# Mutating an antibody Fv against a YdaS family helix-turn-helix protein

The starting design is an antibody Fv that sits across a loop and its flanking helices on a YdaS family helix-turn-helix protein from Burkholderiaceae. Nothing has been assayed: all structures and effects on binding are computed predictions.

Target: MNTATHTTKNPAIADAICHFRSMTEMACALGLSGHQVIQDWVRRGVVPAEHCSKVEKLTGVPSEKLNSRVDWDFYRQSNRAPADSKEVV

Starting design: VH: QVQLQESGPGLVKPSETLSLTCTVSGGSISSGIYYWGWIRQPPGKGLEWIGSIDYSGRTYYNPSLKSRVTISVDTSKNQFSLKMNSMTAADTAVYYCARGMVILRGGRLYRRPYFFDYWGQGTLVTVSS VL: QSALTQPPSVSGAPGQRVAISCTGSSANVDGVFIVHWYQQLPRTAPKLLIYGNDKRLSGVPDRFSGSQSGTSASLVITGLQPEDEADYFCQSSDNINGAEVFGTGTKVTVL

Predicted starting complex, target first:
């Protein structure tokens, strides 16, 4: 993968988009205002952190590839839901 | 081996409705994750996608034709159909039915663009008074 | 209509190389442009050759190859043979609205 420059495409974003019939359909599934938001993600080469988990859930594309600017190991460790450990006690 | 065959009238009067049926053999129209499409080709000209119906029953239409096109499926007869209203001489073409297949990449299905891997032989429809 | 643009014709002698371009419209987005290729022999239905930019369908000779860059794609025929004389169409989709779109078509003539 190329180092992130403004002229370099992110193939993970393309992979995510191709799971939908159109950018318009993807925008609707994500609750976005329009396909222009997704075109901006393609141009920038990054999905904003707040959208990465839903994109990953819908497409299976890892958040790490959608946004390499986030420390996902730290983010997931800090945001793990306590309910996932209920059966310990 | 999947085979597709178009059937319907070869001659339609102006302003009337074209009705075509595609019969699928060698496979079930309701099995798999396929698209069932209609494509036309005016004599000596290029291919124009009319519309498709997907495995969930959702229809997709060429925006330039959308107002006068309906595609439907009859799973009990293993058929899908095209109706096109308000025919004109410009609609004279060979009409093909075709099966659409999605790209499989990394164990995932990519919904678009799907490709047409099986085609019917085509049927000429002439619109003439 | 947002047809994909192809040259109307290309020609070559037997054994030569020909290339057919397919150029996306304003409805095609760099980074998500994927193209399929079809061969149509006279008075027959189109036949799929290449899907997903560069994947040959089983039974298609390896002298046919596809590539894609930006919002353009190319079908290359090397070792041109008389039976390759046909019309060739590219196909993709409107990346914004999802409509399927064919190219304008290219007649290949073998001299």
């Amino acid at each position: 993968m190329n180092t992130a420059t403004h002229t370099t495409k992110n193939p993970a974003i393309a992979d995510a988009i191709c799971h939908f019939r159109s950018m318009t359909e993807m925008a609707c599934a994500l609750g976005l205002s329009g396909h222009q938001v997704i075109q901006d993600w393609v141009r920038r080469g990054v999905v904003p952190a707040e959208h990465c988990s839903k994109v990953e859930k819908l497409t299976g594309v890892p958040s790490e590839k959608l946004n390499s600017r986030v420390d996902w190991d730290f983010y997931r460790q800090s945001n793990r839901a306590p309910a996932d450990s209920k059966e310990v006690v | 081996q999947v085979q597709l065959q178009e059937s319907g009238p070869g001659l339609v009067k102006p302003s009337e409705t074209l009705s075509l049926t595609c019969t699928v053999s060698g496979g079930s129209i309701s099995s798999g994750i396929y698209y069932w499409g209609w494509i036309r080709q005016p004599p000596g000209k290029g291919l124009e996608w009319i519309g498709s119906i997907d495995y969930s029953g959702r229809t997709y239409y060429n925006p330039s034709l959308k107002s006068r096109v309906t595609i439907s499926v009859d799973t009990s007869k293993n058929q899908f159909s095209l109706k096109m209203n308000s025919m004109t001489a410009a609609d004279t073409a060979v009409y093909y039915c075709a099966r659409g297949m999605v790209i499989l990449r990394g164990g995932r299905l990519y919904r678009r663009p799907y490709f047409f891997d099986y085609w019917g032989q085509g049927t000429l429809v002439t619109v003439s008074s | 209509q947002s047809a994909l643009t192809q040259p109307p014709s290309v020609s070559g002698a037997p054994g030569q190389r020909v290339a057919i371009s397919c150029t996306g419209s304003s409805a095609n987005v760099d980074g998500v442009f994927i193209v399929h290729w079809y061969q149509q022999l006279p008075r027959t239905a189109p036949k799929l050759l290449i899907y997903g930019n560069d994947k040959r369908l089983s039974g298609v000779p390896d002298r046919f190859s596809g590539s894609q860059s930006g919002t353009s794609a190319s079908l290359v025929i090397t070792g041109l043979q008389p039976e390759d004389e046909a019309d060739y169409f590219c196909q993709s989709s409107d990346n914004i609205n999802g409509a399927e779109v064919f190219g304008t078509g290219t007649k290949v003539t073998v001299l």

Numbering is sequential along each chain. Heavy CDR3 follows target Asp15 to Ser22, with heavy Arg111 pairing backbone to backbone with target Cys18. Light Asn95 and Ile96 pair likewise with target Met23 and Thr24. Heavy Tyr35 and Tyr60 rest against target Arg21, and heavy Arg58 forms a salt bridge with target Glu25. Each candidate is made from, and compared with, the best design so far, called the template.

1. Should heavy Leu109→Tyr/light Ile96→Pro be adopted, the target is predicted to be held about equally tightly. Heavy 109 only grazes target His19 before and after. Proline at light 96 keeps the backbone hydrogen bonds to target Thr24 and the packing against His35, which may be why little changes. The template stays.

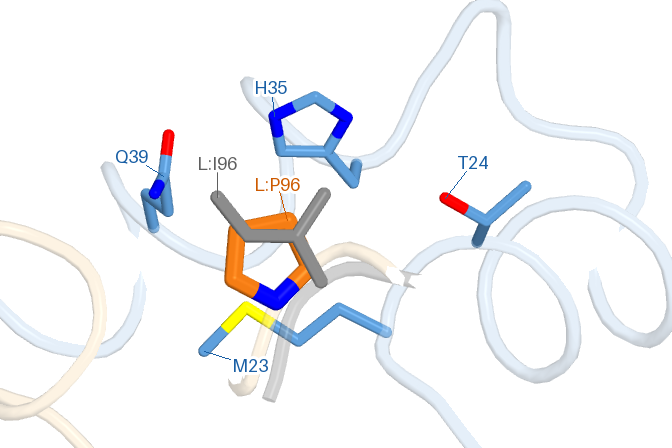
Light Ile96→Pro beside target Thr24 and His35, with the old side chain gray, the new one orange and target residues blue. In every panel, a dashed line is a polar contact in that particular model; the description keeps to bonds found in a majority of the models.

2. With heavy Asp54→Ile/Arg58→Leu, predicted binding goes down. Heavy Asp54 has no stable contact in the template, but leucine cannot replace the salt bridge from heavy Arg58 to target Glu25. That loss is a plausible cause, although the candidate cannot be placed reliably and the two mutations are not separated.

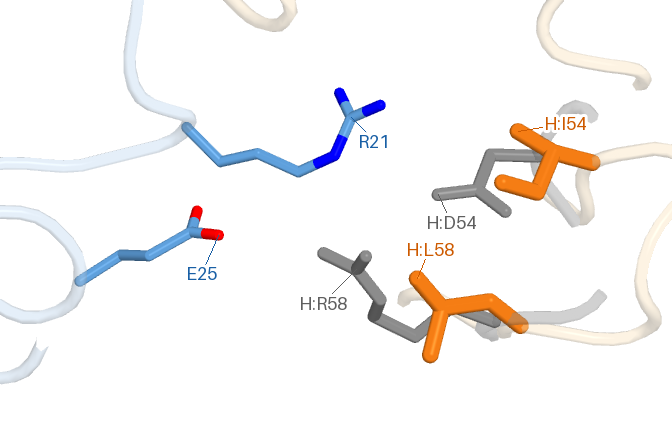
Heavy Asp54→Ile/Arg58→Leu, laid onto the template's pose, near target Arg21 and Glu25.

3. The binder bearing light Ile96→Leu is predicted to underperform the template. Isoleucine lies against target His35 while its backbone bonds to Thr24; the leucine variant has no dependable pose. Since proline is tolerated here in candidate 1, a strict need for isoleucine is unlikely, and the contacts leave the loss unexplained.

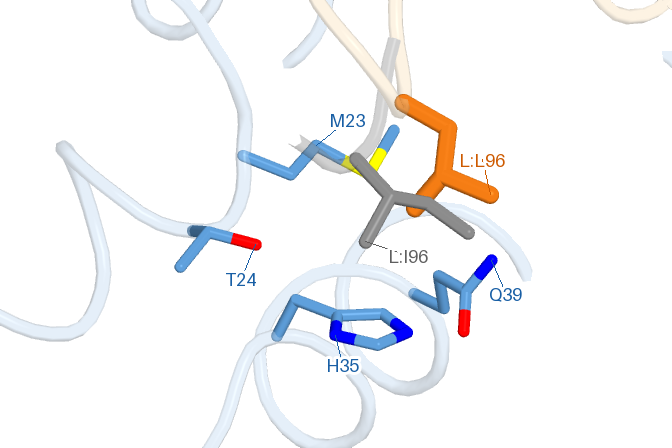
Light Ile96→Leu with target Met23, Thr24, His35 and Gln39.

4. Heavy Tyr35→Trp/heavy Leu109→Thr/light Ile96→Trp appears to have little effect on modelled binding. Heavy 35 loses its contact with target Arg21, while the backbone of heavy Thr109 bonds to target His19 and heavy Tyr60 picks up target Glu25. Light Trp96 keeps the contacts of isoleucine. Gains and losses may cancel, and the template is unchanged.

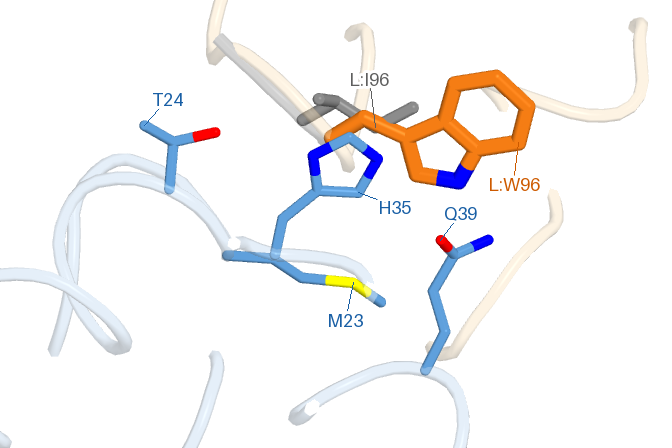
Light Ile96→Trp with target Met23, Thr24, His35 and Gln39.

5. The heavy Leu109→Ser/light Asn97→Ser variant is expected to bind on par with the template. Heavy 109 still only brushes target His19, and light 97 stays in faint contact with target Ser22 while leaving Thr24. Neither original side chain seems to contribute much, and neither mutation is kept.

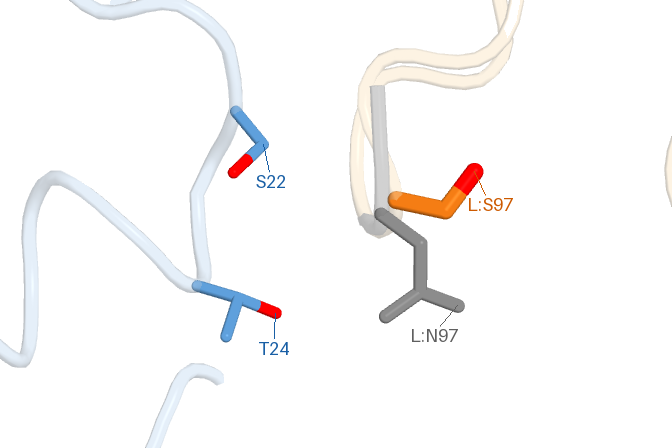
Light Asn97→Ser near target Ser22 and Thr24.

6. In simulations of the complex, the heavy Arg112→Leu/light Gly31→Asn variant is predicted to bind less favorably than the template. Heavy Arg112 hydrogen-bonds to the backbone of target Phe20 and Arg21, which a leucine side chain cannot do. Light Gly31 skims target Lys9 and Ala14, where a larger residue might fit poorly. With no trustworthy pose, either mutation could be responsible.

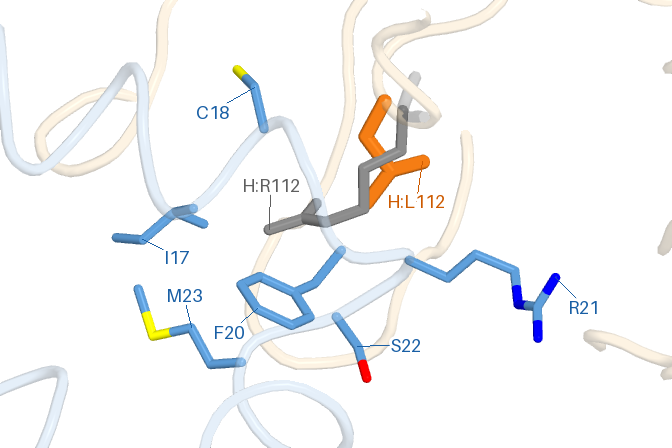
Heavy Arg112→Leu with target Cys18, Phe20, Arg21 and Ser22.

7. Should heavy Arg112→Pro/light Gly31→Tyr/light Ile96→Pro be adopted, the target is expected to be held more weakly. Proline at heavy 112 gives up the arginine's hydrogen bonds and constrains the loop, while tyrosine adds bulk in place of a flexible glycine. Either could hurt, but the new pose is too uncertain to show which.

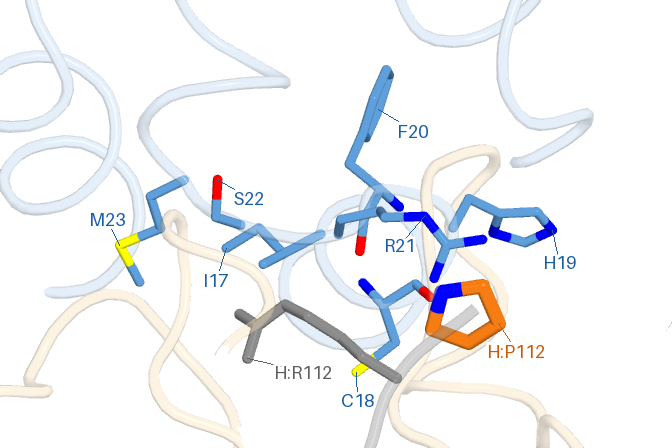
Heavy Arg112→Pro, laid onto the template's pose, beside target Ile17 to Met23.

8. With heavy Arg112→Leu/light Asn95→Val/light Asn97→Asp, computed binding goes up. Heavy Leu112 loses the arginine's hydrogen bonds but still lies against target Arg21. Light Val95 keeps the backbone bond to target Met23 and adds packing that suits this nonpolar residue, while light Asp97 scarcely reaches target Ser22. Elsewhere, heavy Arg108 meets target Thr59, heavy Leu109 bonds through its backbone to target His19, and light Val29 meets target Val42. No single mutation can be credited, although the result casts suspicion on light Gly31→Asn in candidate 6. All three enter the template.

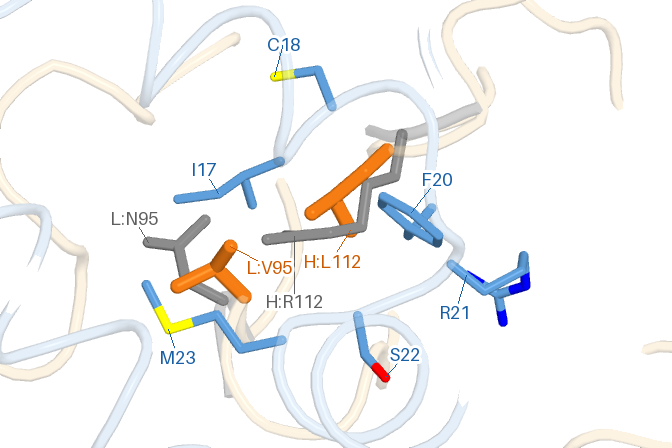
Heavy Arg112→Leu/light Asn95→Val with target Phe20, Arg21, Ser22 and Met23.

9. The binder bearing heavy Arg58→Gly/Tyr110→Phe is predicted to fall far short of the template. Glycine removes the salt bridge to target Glu25, and phenylalanine lacks the hydroxyl that bonds to target Asp15. No reliable pose emerges, but depriving both acidic residues of these partners is a reasonable explanation.

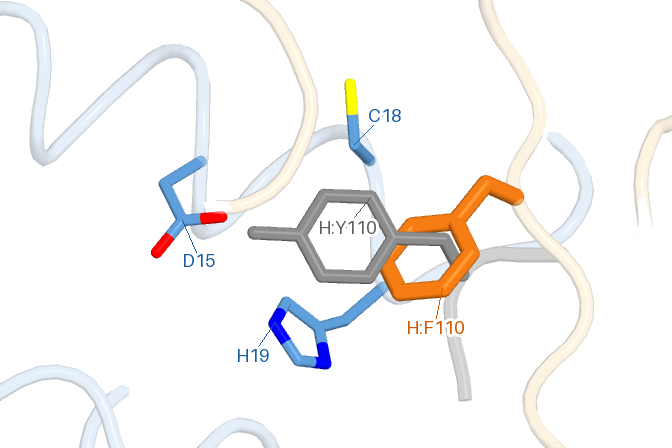
Heavy Tyr110→Phe with target Asp15, Cys18 and His19.

10. Heavy Leu109→Ile appears to improve predicted binding. The contacts do not show why: a backbone hydrogen bond to target His19 gives way to glancing contact with Cys18 and His19, and heavy Arg108 and Tyr110 lose some packing. The β-branched side chain may influence the shape of the loop. Ile109 joins the template.

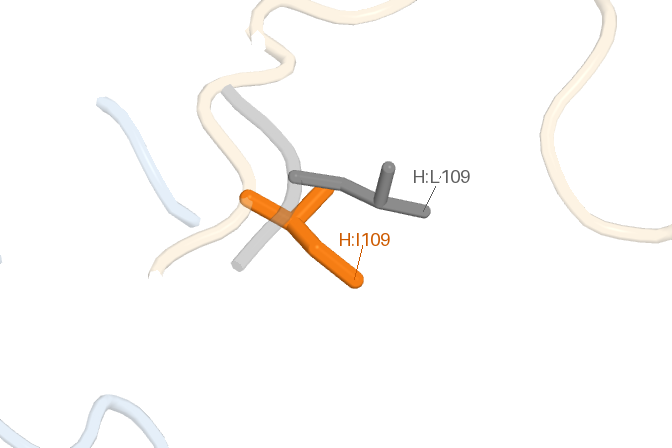
Heavy Leu109→Ile, with no target residue near enough to be drawn.

11. The heavy Ile109→His variant is expected to show far weaker binding than the template. Histidine makes only marginal contact with target Cys18, but nearby heavy Arg111 loses its bond to the backbone of target His19, along with its bond to and packing against target Arg21. The damage therefore seems indirect. Polarity alone is an unlikely cause, since serine, threonine and tyrosine are tolerated here in earlier combinations.

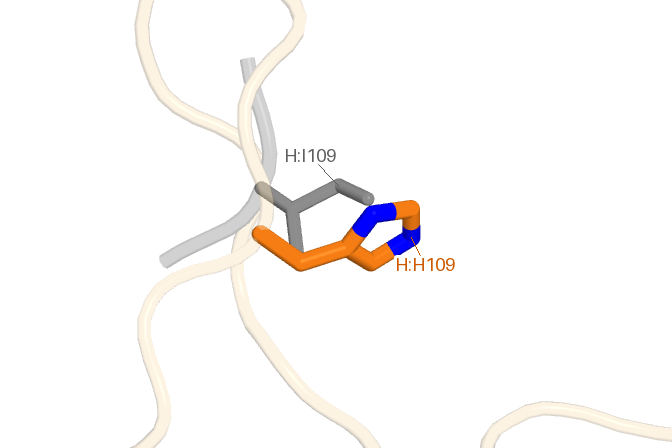
Heavy Ile109→His, with the template laid onto the new pose and no target residue near enough to be drawn.

12. In simulations of the complex, the heavy Arg108→Leu/light Glu100→Lys variant is predicted to bind far more favorably than the template. Heavy 108 trades a hydrogen bond to the backbone of target Gly60 for packing that extends from Val61 to Gly60 and Asp15. The charge reversal at light 100 breaks a salt bridge with target Arg21, leaving the lysine without a stable contact. The pose shifts, and although Arg21 loses some heavy CDR3 contacts, it gains a salt bridge with heavy Asp54 and a hydrogen bond with heavy Tyr60. The new arrangement presumably outweighs its closeness to the like charge of heavy Arg58. Both mutations enter the template, their separate contributions unknown.

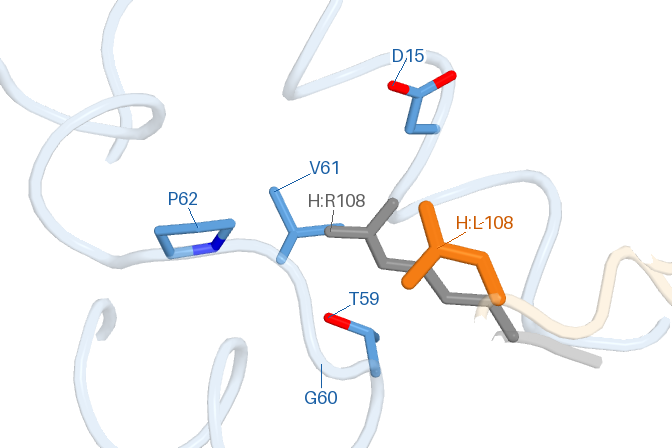
Heavy Arg108→Leu with target Asp15 and Thr59 to Pro62.

13. Should heavy Tyr110→Arg/Arg111→Pro/Leu112→Ile be adopted, the target is predicted to be held far more weakly. In the template, heavy 111 and 112 both pair with the backbone of target Cys18, and 112 also with Phe20. These bonds vanish, as do those from heavy Arg111 to target His19; proline has no amide hydrogen to donate. Heavy Arg110 gains a salt bridge with target Asp15 and a bond to His19, apparently too little to compensate.

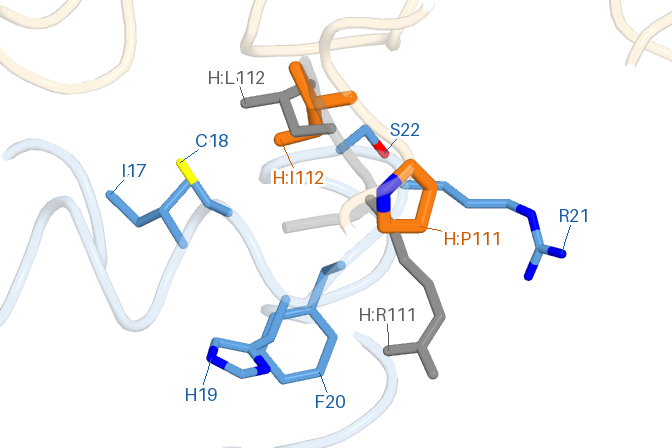
Heavy Arg111→Pro/Leu112→Ile along target Ile17 to Ser22.

14. With heavy Gly106→Glu/light Ile96→Trp, predicted binding goes down. Tryptophan keeps the old contacts and also reaches target Ser22, Met23 and Gln39, but light Asp30 loses its hydrogen bond and packing with that glutamine. Heavy 106 has no stable contact in either form. Because tryptophan is tolerated in candidate 4, the cost may come from a poorer fit in the pose adopted since candidate 12, or from replacing a loop glycine.

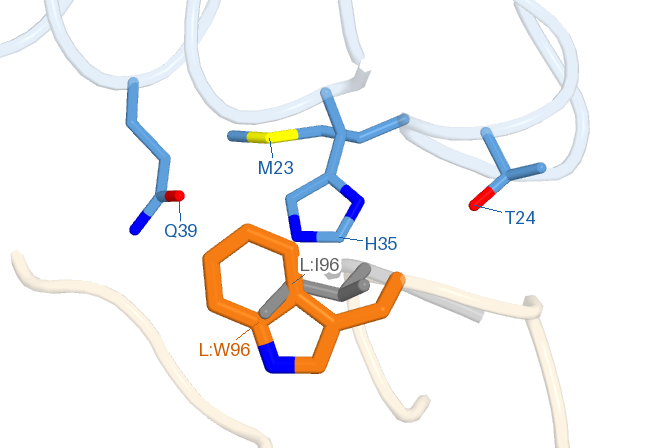
Light Ile96→Trp among target Met23, Thr24, His35 and Gln39.

15. The binder bearing heavy Tyr60→His/Arg105→Phe is computed to underperform the template. Histidine loses the tyrosine's hold on target Arg21, and phenylalanine exchanges a salt bridge with target Asp15 for contact with the terminal Met1. Heavy Arg111 also loses its hydrogen bonds to target His19. New contacts elsewhere with target His19 and Thr3 seem not to repay these polar losses, and the template stays.

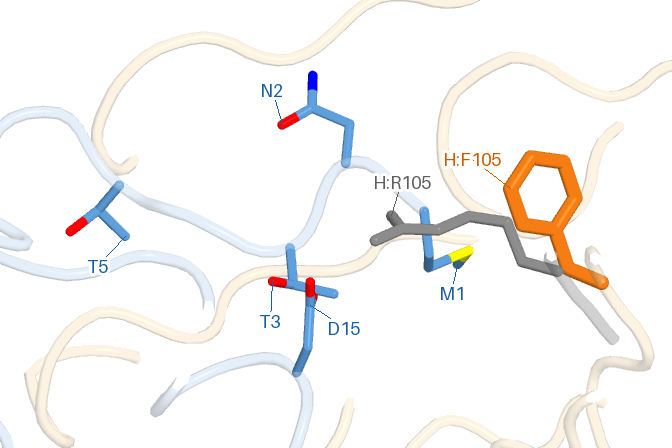
Heavy Arg105→Phe with target Met1, Thr3 and Asp15.

The best design is candidate 12, predicted to bind far better than the start and modelled with a confident interface. It carries heavy Arg108→Leu/Leu109→Ile/Arg112→Leu and light Asn95→Val/Asn97→Asp/Glu100→Lys.

Final design: VH: QVQLQESGPGLVKPSETLSLTCTVSGGSISSGIYYWGWIRQPPGKGLEWIGSIDYSGRTYYNPSLKSRVTISVDTSKNQFSLKMNSMTAADTAVYYCARGMVILRGGLIYRLPYFFDYWGQGTLVTVSS VL: QSALTQPPSVSGAPGQRVAISCTGSSANVDGVFIVHWYQQLPRTAPKLLIYGNDKRLSGVPDRFSGSQSGTSASLVITGLQPEDEADYFCQSSDVIDGAKVFGTGTKVTVL

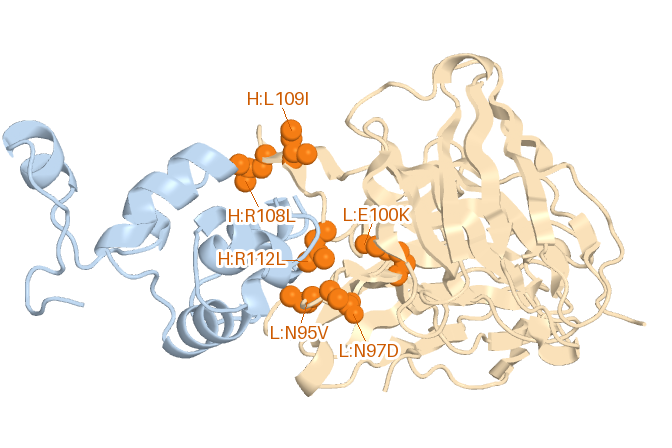
The final complex, with the target pale blue, the binder pale orange and side chains that differ from the start as orange spheres.

Against this target, the predictions favor a binder that pairs with exposed backbone: heavy Arg111 and Leu112 at target Cys18 and Phe20, and light Val95 and Ile96 at target Met23 and Thr24. Around these bonds they favor aliphatic side chains, with heavy Leu108 against target Gly60 and Val61, heavy Leu112 against target Cys18 and Arg21, and light Val95 against target Met23, although each arrives with other mutations. Isoleucine at heavy 109 is predicted to help on its own despite little contact.

The predictions also favor polar partners for the target's charges: heavy Asp54 and Tyr60 for Arg21, heavy Arg58 for Glu25, and heavy Arg105 and Tyr110 for Asp15. They disfavor histidine at heavy 109 and leucine at light 96. On the weaker evidence of combined mutations, they also argue against removing those polar partners, placing proline at heavy 111 or 112, and replacing the glycines at light 31 and heavy 106.